Editing an antibody Fv against 8-oxo-dGTP diphosphatase

The target was 8-oxo-dGTP diphosphatase from Fannyhessea vaginae: MKTIHVAAAVIEHDEKVLAAKRLQPVEDHYWEFPGGKIEEGETPEAALRREIKEELDIELGSIWPLDCIEYDVDDIHIVLHAFGCHFPCGATITLVAHSEYTWLEYGDLLTLDWLVPDKQLATSVGLAWGELFYTSHGC

The starting Fv, numbered sequentially along each chain, was: VH: QVQLVQSGAEVKKPGASVKVSCKAFGYDFTYYSIHWVRQAPGQGLEWVGWIRPLSGFANYAQKFQGRVTMTRDTSISTAYMELSRLRSDDTAVYYCARISSSKRFVDIWGQGTMVTVSS VL: DIQMTQSPSSVSASVGDRVTIACRASESIGNRLNWYQQRPGKAPQLLIYAASKLASGVPSRFSGSGSGTDFTLTINSLQPEDFATYYCQQLLRGRLTFGGGTKLEIK

Backbone model:
């Protein structure tokens, strides 16, 4: 079974977290936490910063480990490295790989049609909710 | 009744390991992070780390990195903390603790487990 | 990590007194500061969360204030059961830190 490592960003802003809806041709109404594959020789943090810049055109601030979720899809073993992240002051999201985004409050975490691994991550985000907030939200 | 019940007191020699258990009752064990906090005699509270029972992912205080392992068995709603290469200054009461549903504070503490390290 | 500094380390007081305990964070933590009470031989218990909100069942003689880096716990009209050790605590970015504690002793 092939193993793929993926980095995902749980981006906090104003006590909400960012979810984005995929443009993928099969199921374009599924939601995820933005991120992507960790390439060979790349740290999970570097992969996360690269993917978020590519997908959302933002430069992440602080990044810290939040959870690590393992999941099988068909014959592929996925290791999802999830990071809490700060939304940078004055940033504007430009969608490249997603059709839309939304900011979720705690109570809304499980209301979206998540991709399967991202539903488990949404549960973990709820577990970690009090750990996510950046204290300087004066943007 | 929501509660956390810990294993009994341990007496260990320097260089040994100890494994403390923490069994959860009255709630869904997988929905709440478990923190471990210790208190040396006459001293304050010191965070050791946490485990997320759903994933098994754990994060440790830097002081304990390389000596502590946190695990769980979801089938029996039990978390474990193992501390290796024990020293006399590891003598403390070790608490397990649950983060509240609002995820902002510890709302349930275990009764504590005294670990004594002496030669 | 965020460092939490409590003062004083101990205070002696009489039943009926007003006592104030301070806690300072090494960086801004907003209102994300909790207070715990620990009686001898017992596990800590939540007293105040979000800097100023009383936990369920906590008497109104307890109050918390502050934001950013400076926080205060006040106990009005001390009762015999209030002689304990008090800890402030924060939980930002997945790392839990406690203040050094303040022991409140009967005079």
């Amino acid at each position: 079974m092939k193993t793929i490592h993926v980095a995902a960003a749980v981006i906090e802003h104003d006590e909400k977290v960012l979810a984005a809806k995929r443009l993928q041709p099969v199921e374009d109404h599924y939601w995820e936490f933005p991120g992507g594959k960790i390439e060979e020789g790349e740290t999970p943090e570097a992969a996360l910063r690269r993917e978020i810049k590519e997908e959302l055109d933002i430069e992440l601030g602080s990044i810290w480990p939040l959870d690590c979720i393992e999941y099988d899809v068909d014959d592929i073993h996925i290791v999802l490295h999830a990071f809490g992240c700060h939304f940078p002051c004055g940033a504007t999201i430009t969608l490249v790989a997603h059709s839309e985004y939304t900011w979720l409050e705690y109570g809304d975490l499980l209301t979206l049609d998540w991709l399967v691994p991202d539903k488990q991550l949404a549960t973990s985000v709820g577990l970690a909710w009090g750990e996510l907030f950046y204290t300087s939200h004066g943007c | 009744q929501v509660q956390l019940v810990q294993s009994g007191a341990e007496v260990k020699k320097p260089g040994a390991s100890v494994k403390v258990s923490c069994k959860a009752f009255g709630y869904d064990f997988t929905y709440y992070s478990i923190h471990w906090v210790r208190q040396a005699p006459g001293q304050g509270l010191e965070w050791v780390g946490w485990i997320r029972p759903l994933s098994g992912f754990a994060n440790y205080a830097q002081k304990f990195q390389g000596r502590v392992t946190m695990t769980r068995d979801t089938s029996i709603s039990t978390a474990y903390m193992e501390l290796s290469r024990l020293r006399s200054d590891d003598t403390a009461v070790y608490y397990c603790a649950r983060i509240s549903s609002s995820k902002r504070f510890v709302d349930i503490w275990g009764q504590g487990t005294m670990v004594t390290v002496s030669s | 990590d965020i460092q939490m500094t409590q003062s004083p380390s101990s205070v002696s007081a009489s039943v009926g007194d007003r006592v104030t305990i301070a806690c300072r964070a090494s960086e801004s933590i907003g209102n994300r500061l909790n207070w715990y009470q620990q009686r001898p031989g017992k596990a800590p218990q939540l007293l105040i969360y979000a800097a100023s909100k009383l936990a369920s069942g906590v008497p109104s003689r307890f109050s918390g204030s502050g934001s950013g880096t400076d926080f205060t716990l006040t106990i009005n009209s001390l009762q015999p059961e209030d002689f304990a050790t008090y800890y402030c605590q924060q939980l930002l970015r997945g790392r839990l830190t406690f203040g050094g504690g303040t022991k409140l002793e009967i005079k």

All structures and binding outcomes here were computed, and none was tested by experiment.

The first variant combined heavy p.Tyr31Met and p.Ser55Asn with light p.Arg32Phe, and computed binding fell sharply. In the starting design, the initial reference, light Arg32 formed a salt bridge with target Glu15 and lay against Phe133. Heavy Ser55 hydrogen-bonded to target Asp67, and heavy Tyr31 grazed target Leu127. The variant could not be placed reliably, leaving its contacts unknown.

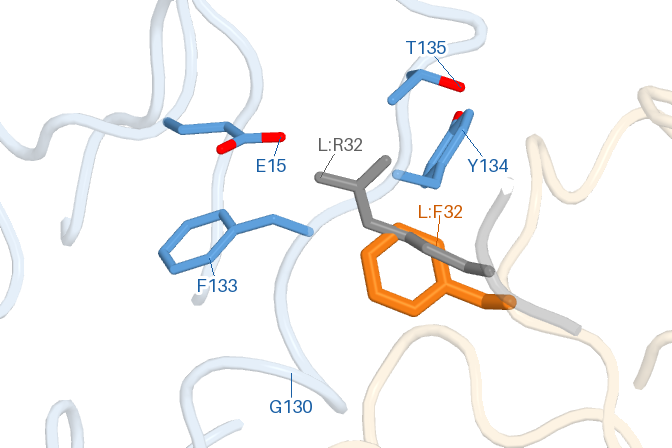
Light p.Arg32Phe, old side chain gray and new orange, with target Glu15, Phe133 and Tyr134 in blue. These views use one predicted model apiece and draw its polar contacts as dashes; some don't hold up in repeat predictions, and the text doesn't count them.

Heavy p.Thr30Ser with light p.Arg32Asn and p.Leu91Lys left predicted binding essentially unchanged, so the reference stayed. Light Asn32 lost the salt bridge to target Glu15, while light Lys91 kept the leucine's packing against target Glu131 and added a salt bridge there. One ion pair may have compensated for the other. Heavy position 30 only brushed target Leu127 either way.

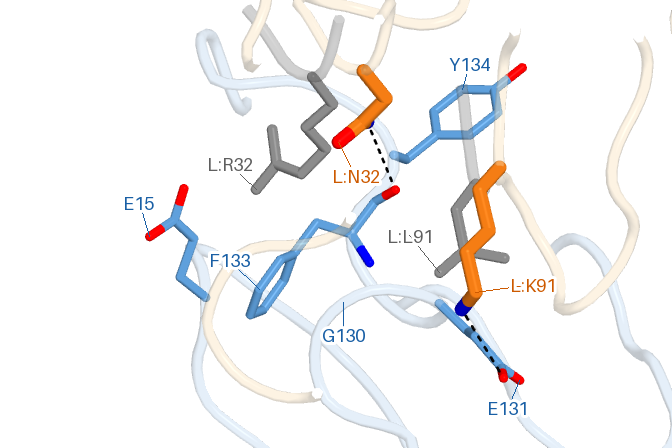
Light p.Arg32Asn and p.Leu91Lys with target Glu15, Glu131 and Phe133.

Heavy p.Lys103Leu with light p.Gly30Thr and p.Arg32Leu made a much poorer predicted binder, with no dependable pose. Of the replaced residues, only light Arg32 had made substantial contacts. Since asparagine had been tolerated there, a hydrophobic replacement or an uncompensated loss of charge was a plausible cause.

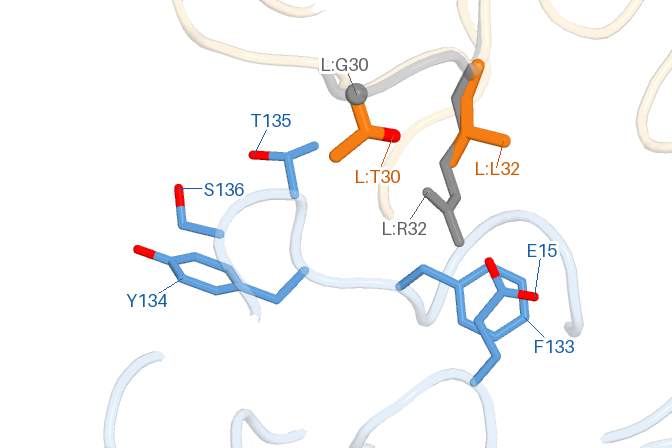
Light p.Arg32Leu and p.Gly30Thr, superimposed on the reference pose, with target Glu15, Phe133 and Thr135.

Heavy p.Tyr31Met and p.Arg52Lys plus light p.Gly94Lys brought a large predicted loss. Heavy Arg52 had both hydrogen-bonded to the target's Leu66 backbone and paired with its Glu131. Lysine kept the charge but may have lacked the guanidinium group's ability to serve both partners, although the complex was too uncertain to show this.

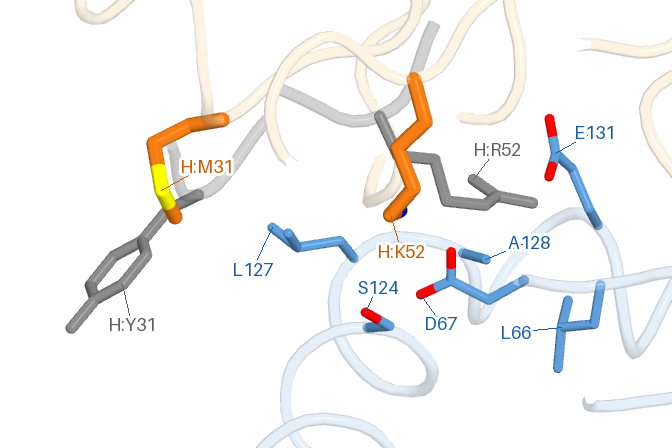
Heavy p.Arg52Lys and p.Tyr31Met with target Leu66, Leu127 and Glu131.

Heavy p.Thr30Ile with light p.Arg93Glu outperformed the reference in silico, and both edits were carried forward. Light Glu93 retained the arginine's packing against target Trp64 and backbone hydrogen bond with Glu131, and added a hydrogen bond to target His86, a suitable partner for a carboxylate. Heavy Ile30 still only skimmed target Leu127, but heavy Tyr31 now settled against that leucine, and heavy Arg52 against target Leu66. Either edit could have contributed.

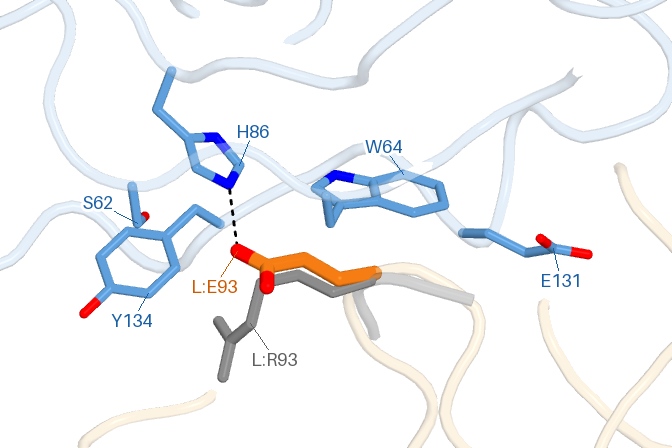
Light p.Arg93Glu with target Trp64, His86 and Glu131.

With heavy p.Tyr31Asp and p.Arg52Leu and light p.Gly30Ser and p.Leu92Tyr, computed binding dropped far below the new reference. Heavy Asp31 scarcely reached target Leu127, and heavy Leu52 rested on target Asp67 without the arginine's hydrogen bond or salt bridge. Light position 92 shifted from target Phe133 and Tyr134 to Thr135. New hydrogen bonds from heavy Ser33 and His35 to target Glu131 apparently could not cover these losses.

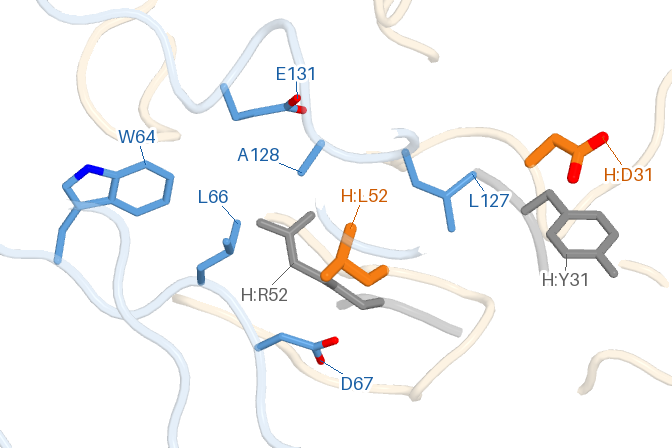
Heavy p.Arg52Leu and p.Tyr31Asp with target Asp67, Leu127 and Glu131.

Heavy p.Leu54Tyr and p.Ile99Val with light p.Leu92His gave a better predicted binder, which became the reference. Where heavy Leu54 had only grazed a target helix, tyrosine lay across its Thr123, Ser124 and Leu127, suggesting that a broad ring suited this surface. Neither heavy Val99 nor light His92 made a persistent contact, so the light leucine's packing was lost. Meanwhile, heavy Ser101 gained packing against target Glu131, and light Glu93 exchanged its hydrogen bonds with target His86 and Glu131 for one with Ser62. The tyrosine was the likeliest contributor, though it was not tested alone.

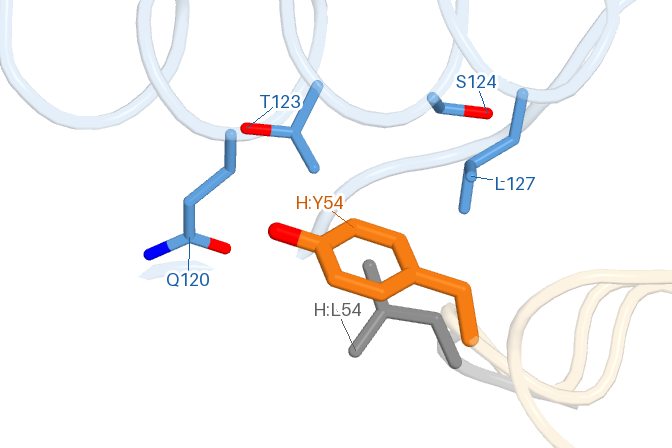
Heavy p.Leu54Tyr with target Thr123, Ser124 and Leu127.

Heavy p.Tyr31Leu, p.Tyr54Ile and p.Ser55Ile, together with light p.Gly94Asn, were expected to hurt binding badly. No trustworthy complex emerged. The edits removed two rings that had rested on target Leu127 and the hydroxyl that had bonded to target Asp67, roles that branched aliphatic side chains probably could not fill.

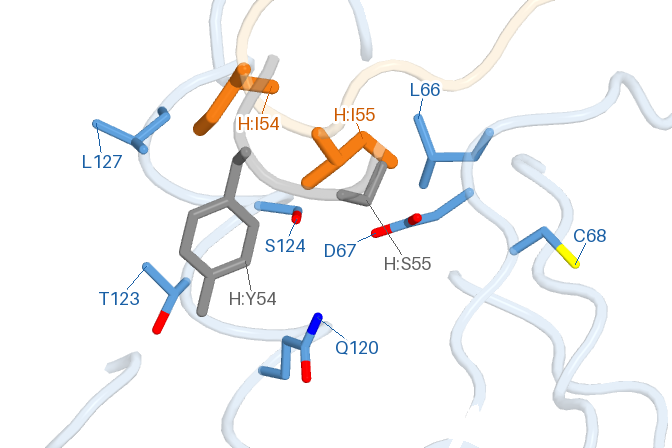
Heavy p.Tyr54Ile and p.Ser55Ile with target Asp67, Ser124 and Leu127.

A variant carrying heavy p.Phe57Tyr and p.Ser102Asn with light p.Glu93Asp and p.Gly94Asn greatly underperformed in silico. Heavy Phe57 had covered the target strand from Pro65 to Cys68, where an extra hydroxyl might not have fitted, and the shorter light Asp93 might have fallen short of target Ser62. With the binding orientation unresolved, both ideas remained conjecture.

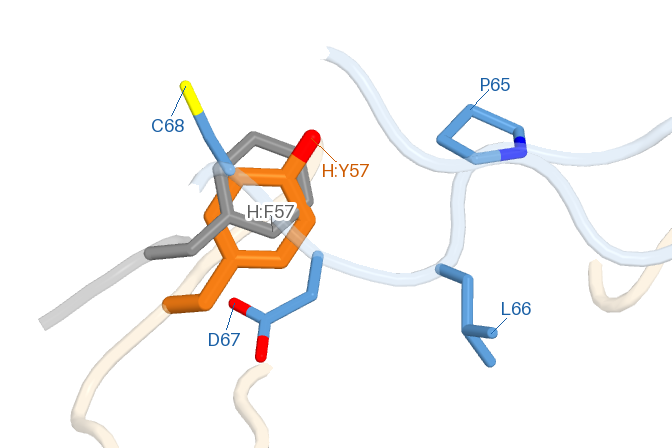
Heavy p.Phe57Tyr with target Pro65, Leu66, Asp67 and Cys68.

Heavy p.Ser101Lys, p.Ser102Asp and p.Arg104Lys with light p.Gly94Glu produced a predicted loss. Light Glu94 packed and hydrogen-bonded with target Trp64 and Glu131, which the glycine had hardly reached, but it also put a negative charge beside that target glutamate. Heavy Arg52 lost its salt bridge to the same residue, and heavy Lys101 lacked the serine's packing against target Ala128 and Glu131. Repulsion and lost contacts seemingly outweighed the additions.

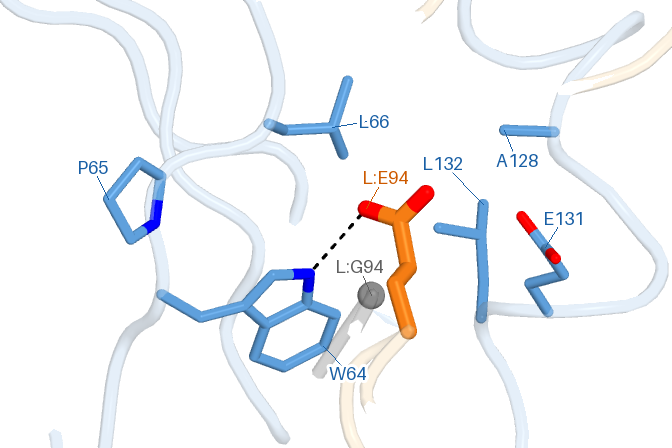
Light p.Gly94Glu with target Trp64 and Glu131.

After heavy p.Tyr31Asp and p.Tyr54Leu with light p.Glu93Arg, computed binding went down. Both heavy replacements made only glancing contact with the target helix around Leu127, where the tyrosines had packed. Light Arg93 preserved the glutamate's contacts with target Ser62 and Trp64, which pointed to the missing rings as the more likely cause.

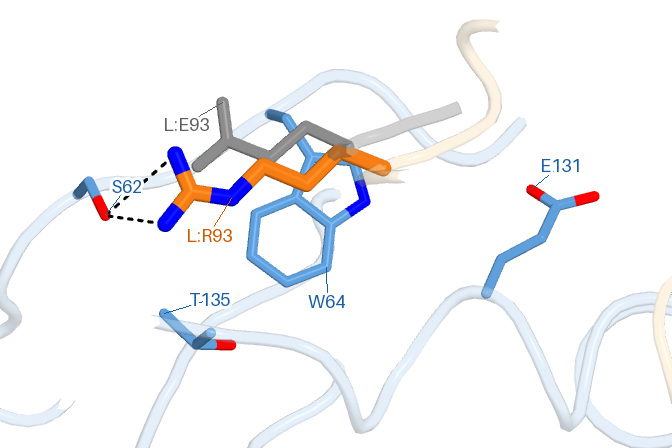
Light p.Glu93Arg with target Ser62, Trp64 and Glu131.

Pairing heavy p.Arg52Gly with light p.Glu93Arg gave a far poorer predicted binder that found no convincing position on the target. Glycine removed the side chain that had engaged target Leu66, Asp67 and Glu131. Because light Arg93 had been compatible with a defined interface before, suspicion fell mainly on the loss of heavy Arg52.

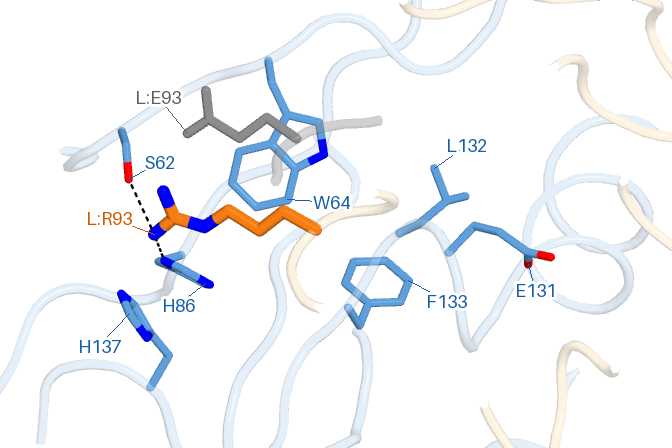
Light p.Glu93Arg with target Ser62, Trp64 and His86.

Heavy p.Arg52Phe, p.Phe57Arg and p.Arg104Asn with light p.Gly94Phe sent computed binding steeply down. Together they removed heavy Arg52's polar anchoring, the ring over the target strand, and the arginine that had bonded to target Gly130's backbone. The resulting model was too uncertain to apportion blame.

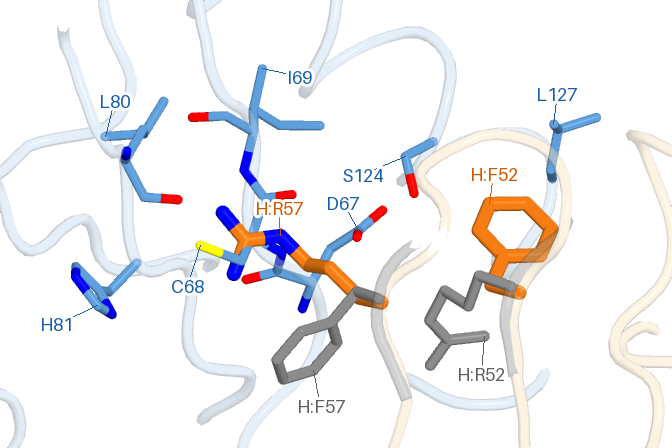
Heavy p.Phe57Arg and p.Arg52Phe, superimposed on the reference pose, with target Asp67, Cys68 and Ser124.

Heavy p.Ser33Phe and p.Tyr54Trp with light p.Ser28Arg and p.Ala55Glu yielded a predicted gain, and all four edits were kept. Heavy Ser33 had merely brushed target Glu131, whereas phenylalanine nestled against target Ala128, Glu131 and Leu132. Heavy Trp54 covered the same helical patch as the tyrosine. Heavy Arg52 switched its salt bridge from target Glu131 to Asp67 and bonded to the target's Ser124 backbone, while heavy His35 gained a hydrogen bond to target Glu131. The light edits made little or no contact, so fuller coverage of the helix was the likeliest explanation, though no edit was isolated.

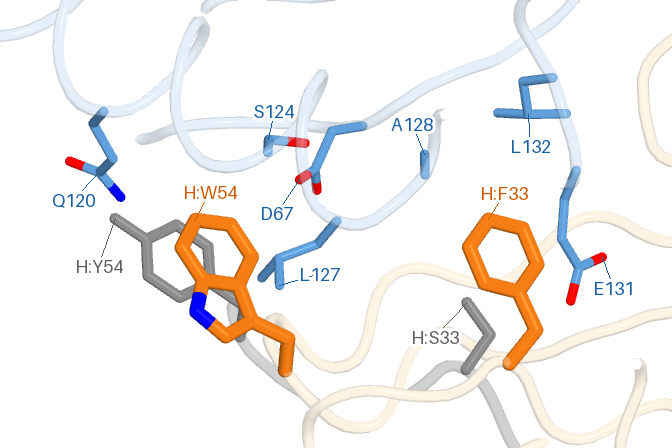
Heavy p.Tyr54Trp and p.Ser33Phe with target Ser124, Leu127, Ala128, Glu131 and Leu132.

This variant was the best overall, a far better predicted binder than the start, with a confidently modelled interface. It carried heavy p.Thr30Ile, p.Ser33Phe, p.Leu54Trp and p.Ile99Val, and light p.Ser28Arg, p.Ala55Glu, p.Leu92His and p.Arg93Glu.

Its sequence was: VH: QVQLVQSGAEVKKPGASVKVSCKAFGYDFIYYFIHWVRQAPGQGLEWVGWIRPWSGFANYAQKFQGRVTMTRDTSISTAYMELSRLRSDDTAVYYCARVSSSKRFVDIWGQGTMVTVSS VL: DIQMTQSPSSVSASVGDRVTIACRASERIGNRLNWYQQRPGKAPQLLIYAASKLESGVPSRFSGSGSGTDFTLTINSLQPEDFATYYCQQLHEGRLTFGGGTKLEIK

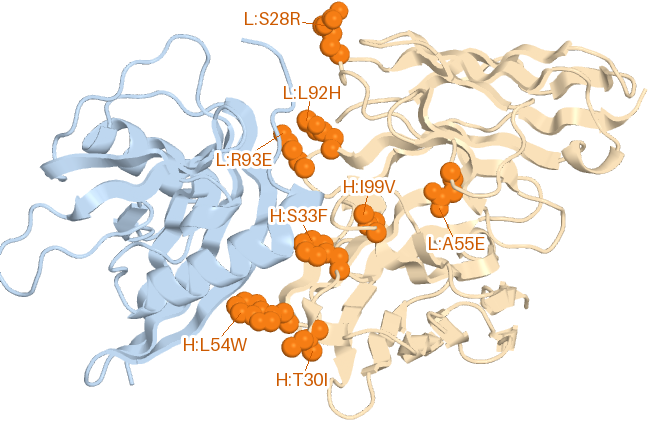
The whole final complex, target pale blue and binder pale orange, with side chains that differ from the start as orange spheres.

The predictions favored aromatic side chains at heavy positions 31, 33 and 54, spread over the target's helical surface from Thr123 to Leu132. Along the target strand from Pro65 to Cys68, they favored keeping heavy Phe57 for packing, heavy Ser55 as a small hydrogen-bonding partner, and heavy Arg52 to combine backbone hydrogen bonding with a salt bridge. Light Glu93 suited the target's Ser62, Trp64 and His86 patch, while heavy His35, heavy Val99 and light Leu91 surrounded target Glu131. Heavy Arg104 and light Arg32 held the target loop at Tyr134.

The predictions disfavored variants that replaced heavy Arg52 or Phe57, stripped the rings from heavy positions 31 or 54, made light position 32 hydrophobic, or enlarged light Gly94, including with an acid beside target Glu131. Those edits always came in combinations, so each warning remained an inference from recurring patterns.